# Mutating a minibinder against the toxin Doc

The surface that the binder covered on Doc, a toxin from Streptosporangiales, was mostly helical. It combined a hydrophobic patch of aliphatic side chains and a tyrosine with a histidine and several positively charged residues.

The target sequence, which may represent one domain of the protein, was: MIRYISCEQGLRIARHATGAPIEVRDIGLFEAALLRPQTSLFGRDAYPDLPTKAAAILHSILSNHPFVDGNKRAGWLTTYVFCAKNGVEIEPQDDDAAYDFVIAVASGKLTEVGEIADVLRGFTAAS

The starting minibinder, 74 residues long, was: MSKEKKIRIGRLFLLTALGLPDEDETEEETRKEFEKLAKKFGVKNKEAFEKVFKKVMSGNDDEITMEDLEKLFN

Computed backbone of the complex, before any changes:
């Protein structure tokens, strides 16, 4: 059974992920991002596995900007914690891979949740 | 392990731990998950672990310092 991050937990994570006070631009967008992985479509789970659910969270935060600043760091760390909460650690192979990935999602170069999930699967190989 | 690496890993431990409490879990159930996470991250210091755990559970996690995180691995 997949365990989800509450809005309260997400705000605590975002506060620690930045080096400055976190300012929320739109709390509804953040809550929606955290609820998105539970979306049902045609009576079925729209995001049927952990990487696809994590990609939905990341895409929503990076695309909709629920915070005034720090959306990239908050989005990445919220996604990391979501996976870790479910027993999966994401480990990019080098320092720049994670950064380039987050920039690609934030800039709209990676827009498909399935493609984002494929990159996350590549980061979750067993160590 | 360098001081800087201890702090970085300690922050990842803290961030992951902030996601562990669920409303339908007791504090003892959450402690067990914290202990599993601590083992995975290589946390060695019981006193430092207890301080971090207490701060997270009481909602005072903003009081956790870089020194507190470093001590987890001492």
């Amino acid at each position: 059974m997949i365990r989800y991050i509450s809005c309260e937990q997400g705000l605590r994570i975002a506060r620690h992920a930045t080096g400055a006070p976190i300012e929320v631009r739109d709390i509804g967008l953040f809550e929606a991002a955290l609820l998105r992985p539970q979306t049902s479509l045609f009576g079925r789970d729209a995001y049927p596995d952990l990487p696809t659910k994590a990609a939905a969270i990341l895409h929503s935060i990076l695309s909709n900007h629920p915070f005034v600043d720090g959306n990239k760091r908050a989005g990445w760390l919220t996604t990391y914690v979501f996976c870790a909460k479910n027993g999966v650690e994401i480990e990019p192979q080098d320092d720049d891979a994670a950064y380039d990935f987050v920039i690609a999602v934030a800039s709209g170069k990676l827009t498909e949740v399935g493609e984002i999930a494929d990159v996350l699967r590549g980061f979750t190989a067993a160590s | 392990m360098s001081k800087e690496k201890k702090i970085r890993i300690g922050r990842l431990f803290l961030l992951t731990a902030l996601g562990l409490p669920d409303e339908d879990e007791t504090e003892e159930e959450t402690r067990k998950e914290f202990e599993k996470l601590a083992k995975k991250f290589g946390v060695k210091n019981k006193e430092a672990f207890e301080k971090v755990f207490k701060k997270v559970m009481s909602g005072n996690d903003d009081e956790i310092t870089m020194e507190d995180l470093e001590k987890l691995f001492n």

All structures and outcomes were computed rather than measured, with each mutation judged by how a structure prediction model rated the resulting interface.

In the starting complex, the binder's first helix laid Leu12, Leu15 and Leu18 across a surface formed by target Arg12, Ile13, His16, Leu77 and Tyr80. Binder Asp22, Glu25 and Glu33 formed salt bridges with target Arg3, while binder Asp61 paired with target Arg12 and Arg15. Each design was made from, and compared with, the best sequence so far, called the parent. Mutations always refer to the binder.

Design 1. Leu15Phe left predicted affinity about the same and was not kept. In the first helix, the leucine had rested against target Ile13, His16 and Leu77. Phenylalanine retained the last two, and elsewhere binder Asp61 gained packing against target His16. The site seemed to tolerate a larger hydrophobic side chain without profiting from it.

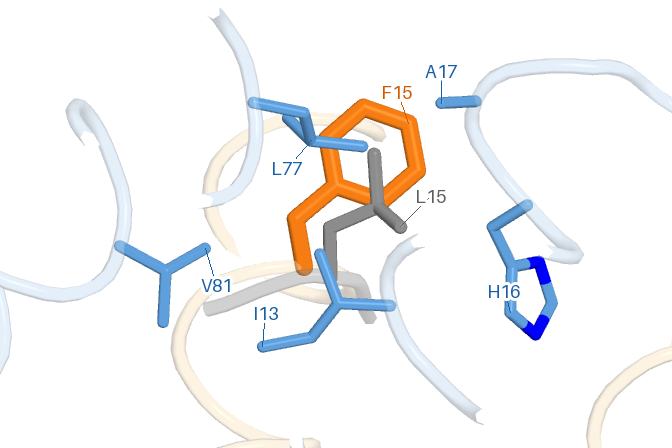
Leu15Phe, with the old side chain in gray, the new one in orange, and target Ile13, His16, Ala17, Leu77 and Val81 in blue. Only one of the repeated predictions is pictured each time, with dashes for its possible hydrogen bonds; the text goes by what most predictions agree on, which may be fewer bonds.

Design 2. Gly59His made no appreciable difference to predicted binding, so the parent stayed. The loop glycine had only grazed target Arg12, whereas histidine lay against it and hydrogen-bonded to both it and target Glu8. The new bonds may have merely repaid the cost of taking polar groups out of water.

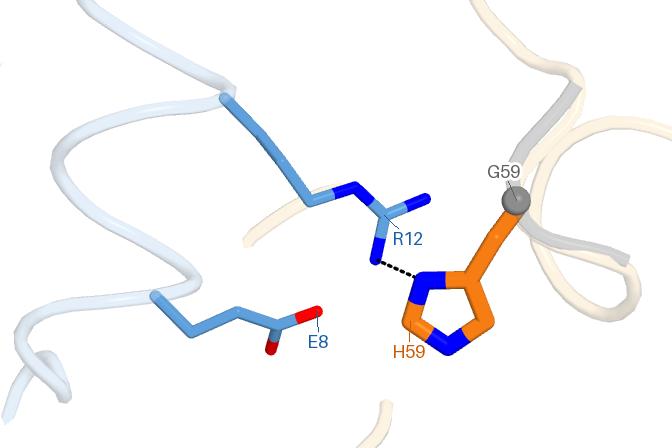
Gly59His beside target Glu8 and Arg12.

Design 3. Arg8Glu was expected to enhance affinity, and this design became the parent. Neither residue at this first-helix position made a lasting contact with the target, so contacts did not explain the gain. One possibility is that replacing a positive charge with a negative one suited the basic surface from a distance.

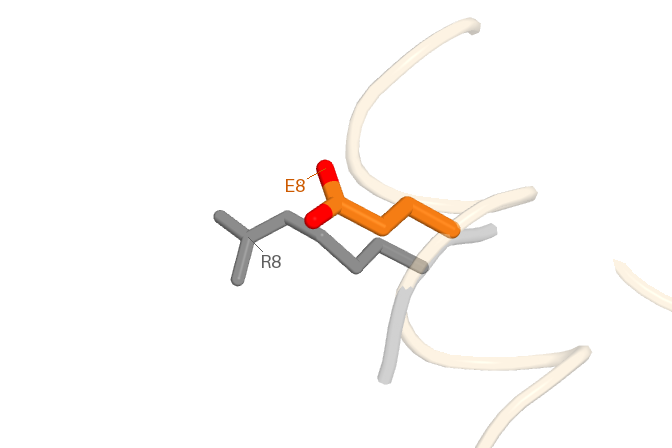
Arg8Glu, with no target residue near enough to draw.

Design 4. Leu14His/Leu18Lys/Glu25Leu caused a large predicted loss, and the binder could no longer be placed reliably. In the parent, Leu14 had touched target His16, Leu18 had nestled against target Arg12, Ile13 and His16, and Glu25 had paired with target Arg3. Two hydrophobic side chains turned polar and an acid disappeared, so the damage could not be assigned to one mutation.

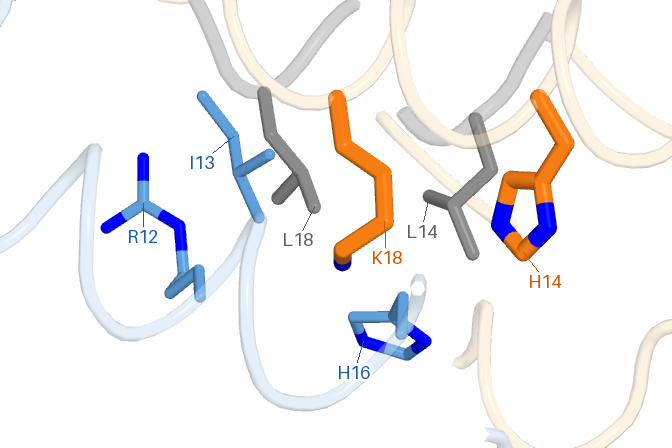
Leu18Lys and Leu14His with target Arg12, Ile13 and His16.

Design 5. Leu12Asn gave a poorer predicted binder. The leucine, in the first helix, had leaned on target Tyr80, but with asparagine the arrangement of the complex was uncertain. A short, polar amide was probably a poor substitute for a hydrocarbon side chain beside an aromatic ring.

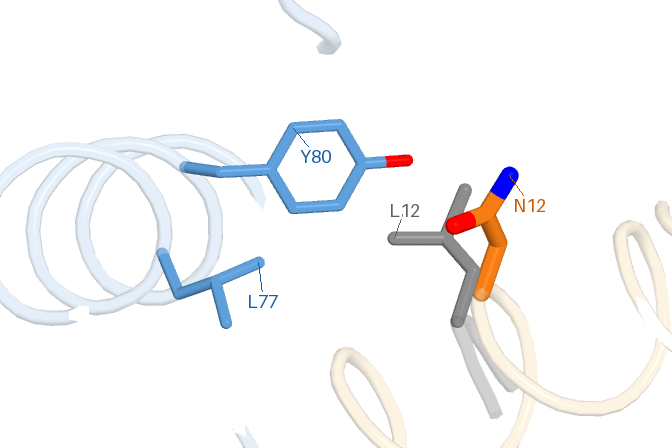
Leu12Asn near target Leu77 and Tyr80.

Design 6. With Arg11Leu/Leu12Arg/Gly19Lys, predicted affinity was much lower, and no dependable binding mode emerged. Along the parent's first helix, Arg11 had hydrogen-bonded to the backbone of target His16, Leu12 had met target Tyr80, and the Gly19 backbone had bonded to target Gln9 and Lys85. Lysine might have crowded that close approach and repelled target Lys85, but its effect was not isolated.

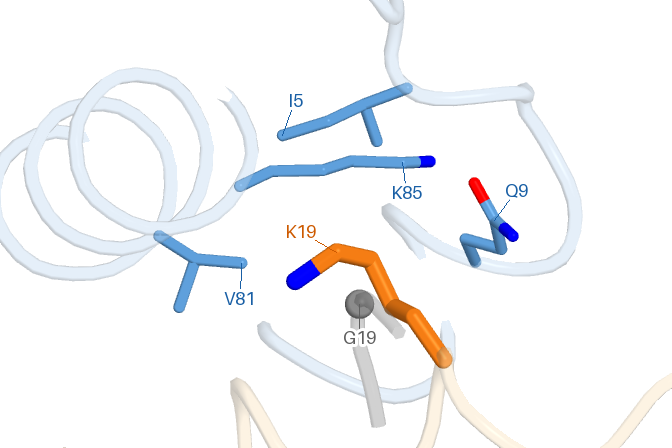
Gly19Lys among target Ile5, Gln9, Val81 and Lys85.

Design 7. The Asp61Lys design was predicted to bind far more weakly. The loop aspartate had formed salt bridges with target Arg12 and Arg15, and had both touched and hydrogen-bonded to target His16. With lysine, the binder had no convincing position on the target. The charge reversal likely turned attraction to two arginines into repulsion.

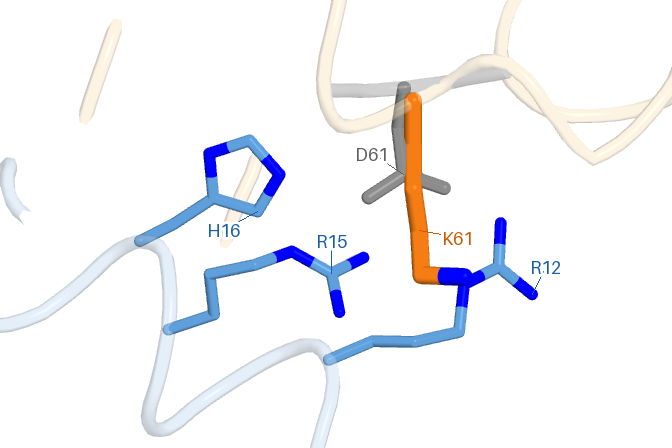
Asp61Lys, laid onto the parent's pose, with target Arg12, Arg15 and His16.

Design 8. Leu14Gly/Asp22Asn/Glu33Arg was expected to reduce affinity, and the binder's placement became doubtful. Leu14 had packed against target His16, while Asp22 in a loop and Glu33 in the second helix had both paired with target Arg3. Neutralizing one acid and reversing the other could have undermined that cluster, and glycine could have loosened the first helix. Their separate effects remained unknown.

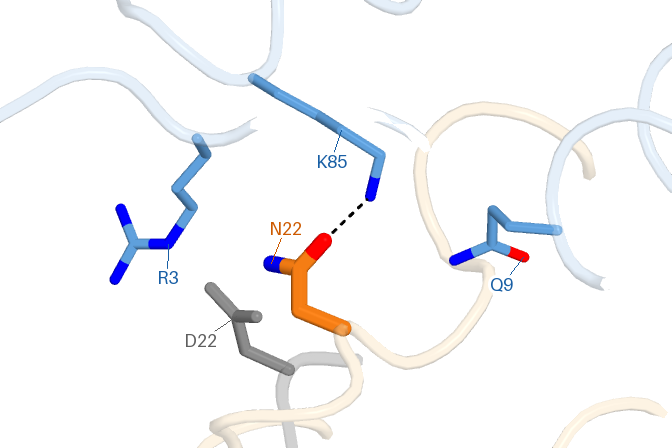
Asp22Asn with target Arg3, Gln9 and Lys85.

Design 9. Arg11Leu produced a predicted gain and was carried forward alongside Arg8Glu. The arginine's hydrogen bond to the backbone of target His16 gave way to glancing contacts with target His16 and Arg73. Removing a positive charge near that target arginine may have been worth more than the bond. The result also suggested that the loss in design 6 arose from one or both of its other mutations.

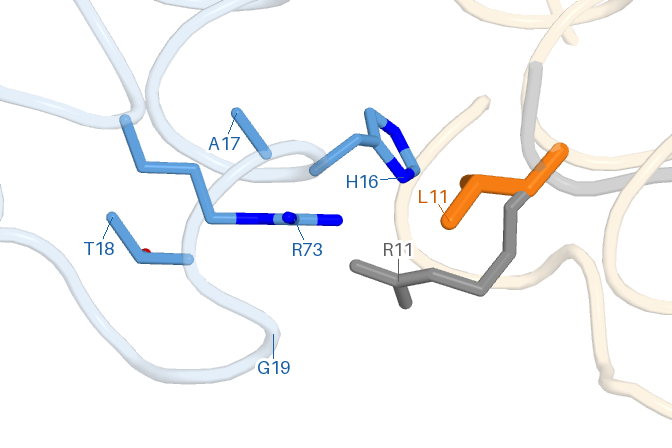
Arg11Leu near target His16, Ala17, Thr18, Gly19 and Arg73.

Design 10. Pro21Lys sharply lowered predicted affinity and left the complex poorly defined. The proline, in the loop after the first helix, had hydrogen-bonded through its backbone to target Gln9. Lysine has the same backbone carbonyl, so the loss more plausibly reflected a floppier loop or an added positive charge near a basic surface.

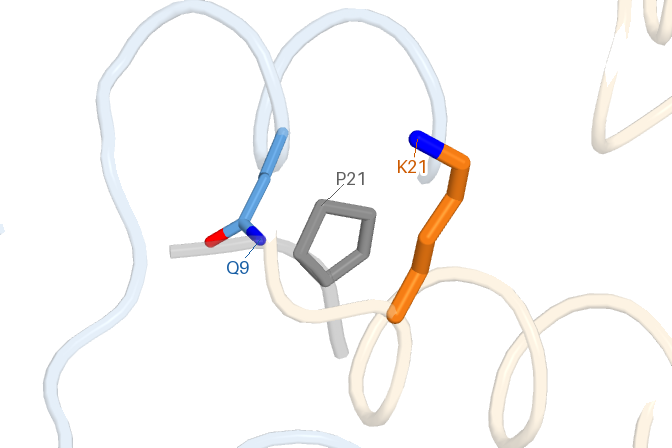
Pro21Lys next to target Gln9.

Design 11. Leu12Arg yielded a poorer predicted binder. Like the leucine, arginine lay against target Tyr80, but binder Leu14 lost its contact with target His16. Together with the asparagine result, this hinted that position 12 needed a nonpolar side chain to seat the helix well.

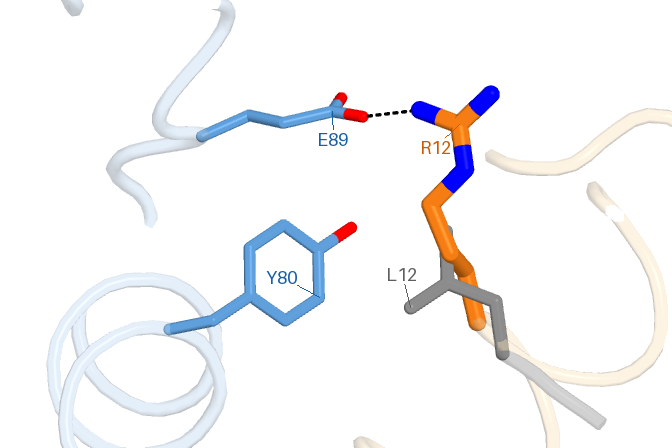
Leu12Arg with target Tyr80 and Glu89.

Design 12. Lys36Glu/Phe41Met/Lys46Glu was expected to enhance affinity greatly, and all three mutations entered the parent. Positions 36 and 41 lay in the second helix and position 46 in the third. None engaged the target consistently before or after, leaving no direct contact to account for the gain. A more negative overall charge or altered packing within the binder might have helped.

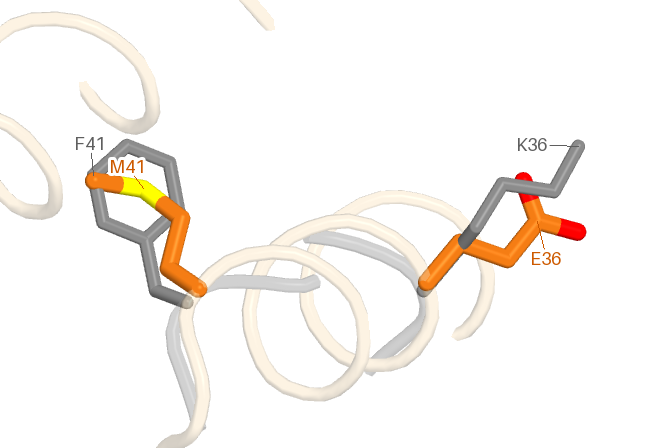
Phe41Met and Lys36Glu, with no target residue within drawing distance.

Design 13. Leu12Arg, repeated in the new parent, brought a large predicted loss. Here the leucine had only brushed target Leu77 and Tyr80, and arginine formed a salt bridge with target Glu89. Binder Thr16 gained a contact with target Ala84, but binder Leu14 and Leu15 lost theirs with target His16 and Ala17, respectively. The new ion pair apparently could not compensate for disturbed packing along the helix.

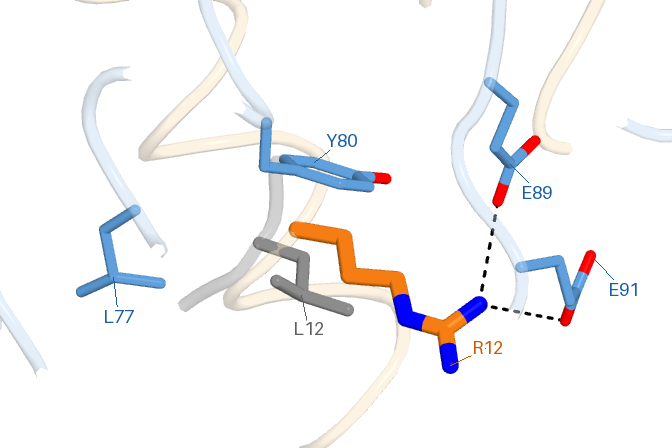
Leu12Arg with target Leu77, Tyr80, Glu89 and Glu91.

Design 14. Predicted affinity was far lower for Gly19Tyr/Asp22Gln/Gly59Asp, which yielded no trustworthy complex. The parent's Gly19 backbone had bonded to target Gln9 and Lys85, Asp22 had paired with target Arg3 and Lys85, and Gly59 had scarcely reached target Arg12. Bulk at position 19 and lost charge at position 22 were both plausible causes, although the three mutations could not be separated.

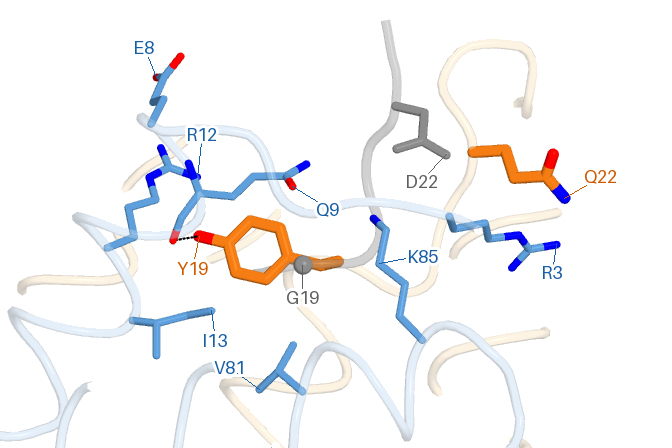
Gly19Tyr and Asp22Gln amid target residues including Arg3, Gln9, Val81 and Lys85.

Design 15. Asp22Tyr made a much poorer predicted binder. Tyrosine rested against target Arg3, but the salt bridges to that residue and target Lys85 were gone. Binder Leu15 also lost touch with target Ala17, while binder Thr16 reached target Ala84. This single mutation suggested that aromatic packing could not replace a carboxylate shared by two positive side chains.

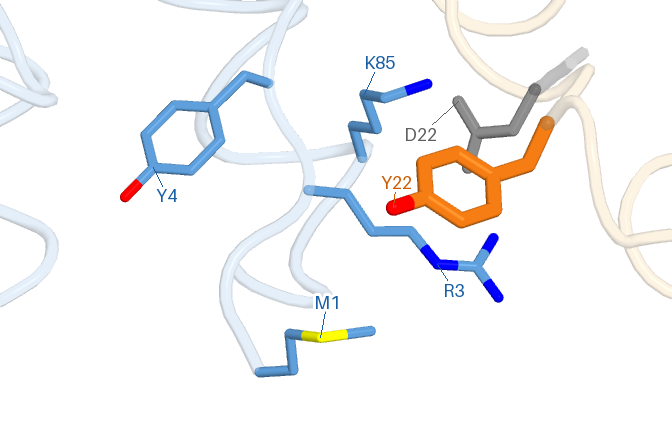
Asp22Tyr beside target Met1, Arg3, Tyr4 and Lys85.

Design 16. The Val52Ile/Glu63Asp design was predicted to bind more tightly and became the parent. Neither position 52 in the third helix nor position 63 in a loop held a persistent target contact, before or after. These conservative changes may have adjusted the binder's own structure, but the interface offered no explanation.

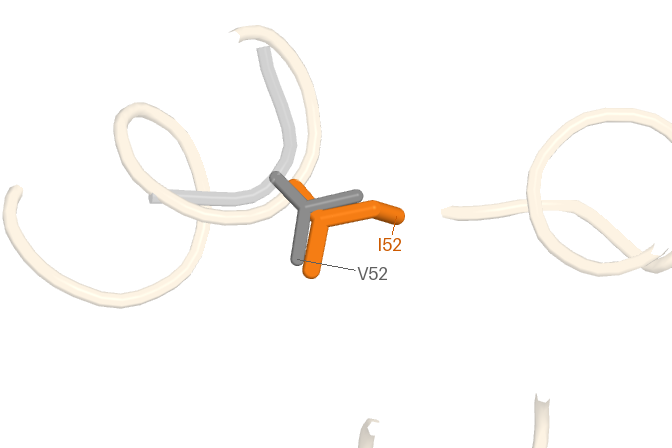
Val52Ile, with no target residue close enough to show.

Design 17. Leu15Ile/Leu18Asp/Lys55Met was expected to reduce affinity severely, and the binder's position became unreliable. Leu15 had covered target Ile13, His16, Ala17 and Leu77, and Leu18 had met target Arg12, Ile13 and His16, while Lys55 in the third helix had only skimmed target Arg12. Placing a charge against target Ile13 or a beta-branched residue in the first helix could each have been costly, though neither was tested alone.

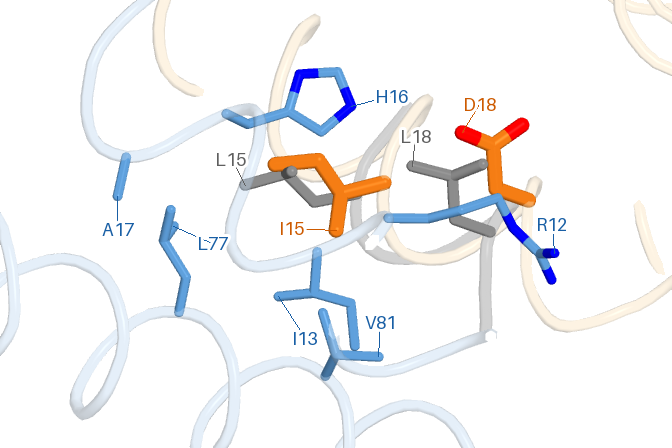
Leu15Ile and Leu18Asp with target Arg12, Ile13, His16, Ala17, Leu77 and Val81.

The best overall was design 16, a far better predicted binder than the start, with a confidently modelled interface. It carried Arg8Glu/Arg11Leu/Lys36Glu/Phe41Met/Lys46Glu/Val52Ile/Glu63Asp.

Its sequence was: MSKEKKIEIGLLFLLTALGLPDEDETEEETRKEFEELAKKMGVKNEEAFEKIFKKVMSGNDDDITMEDLEKLFN

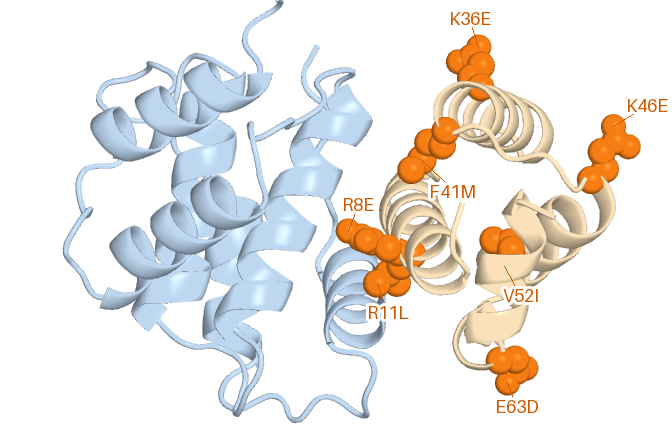
The final complex, with the target in pale blue, the binder in pale orange, and side chains that differ from the start as orange spheres.

Against this target, the predictions favored a hydrophobic helix face supported by acidic side chains. Binder leucines at positions 11, 12, 14, 15 and 18 covered the patch around target Ile13, His16, Leu77 and Tyr80, and position 15 also accepted phenylalanine. The backbone from binder Gly19 to Pro21 bonded to target Arg3, Gln9 and Lys85, and the predictions favored keeping the proline and, less certainly, the glycine. Binder Asp22, Glu25 and Glu33 gathered around target Arg3, with Asp22 also reaching target Lys85. Binder Asp61 paired with target Arg12 and Arg15, and binder Asp62 joined it at the latter.

The predictions disfavored polar or positive residues at binder position 12, lysine at 21 or 61, and loss of the acid at 22. Giving up the leucines at 14 and 18 also looked harmful, though only in combinations. Away from the interface, they tended to favor glutamate over basic residues, whereas an extra hydrogen bond or salt bridge did not by itself ensure higher predicted affinity.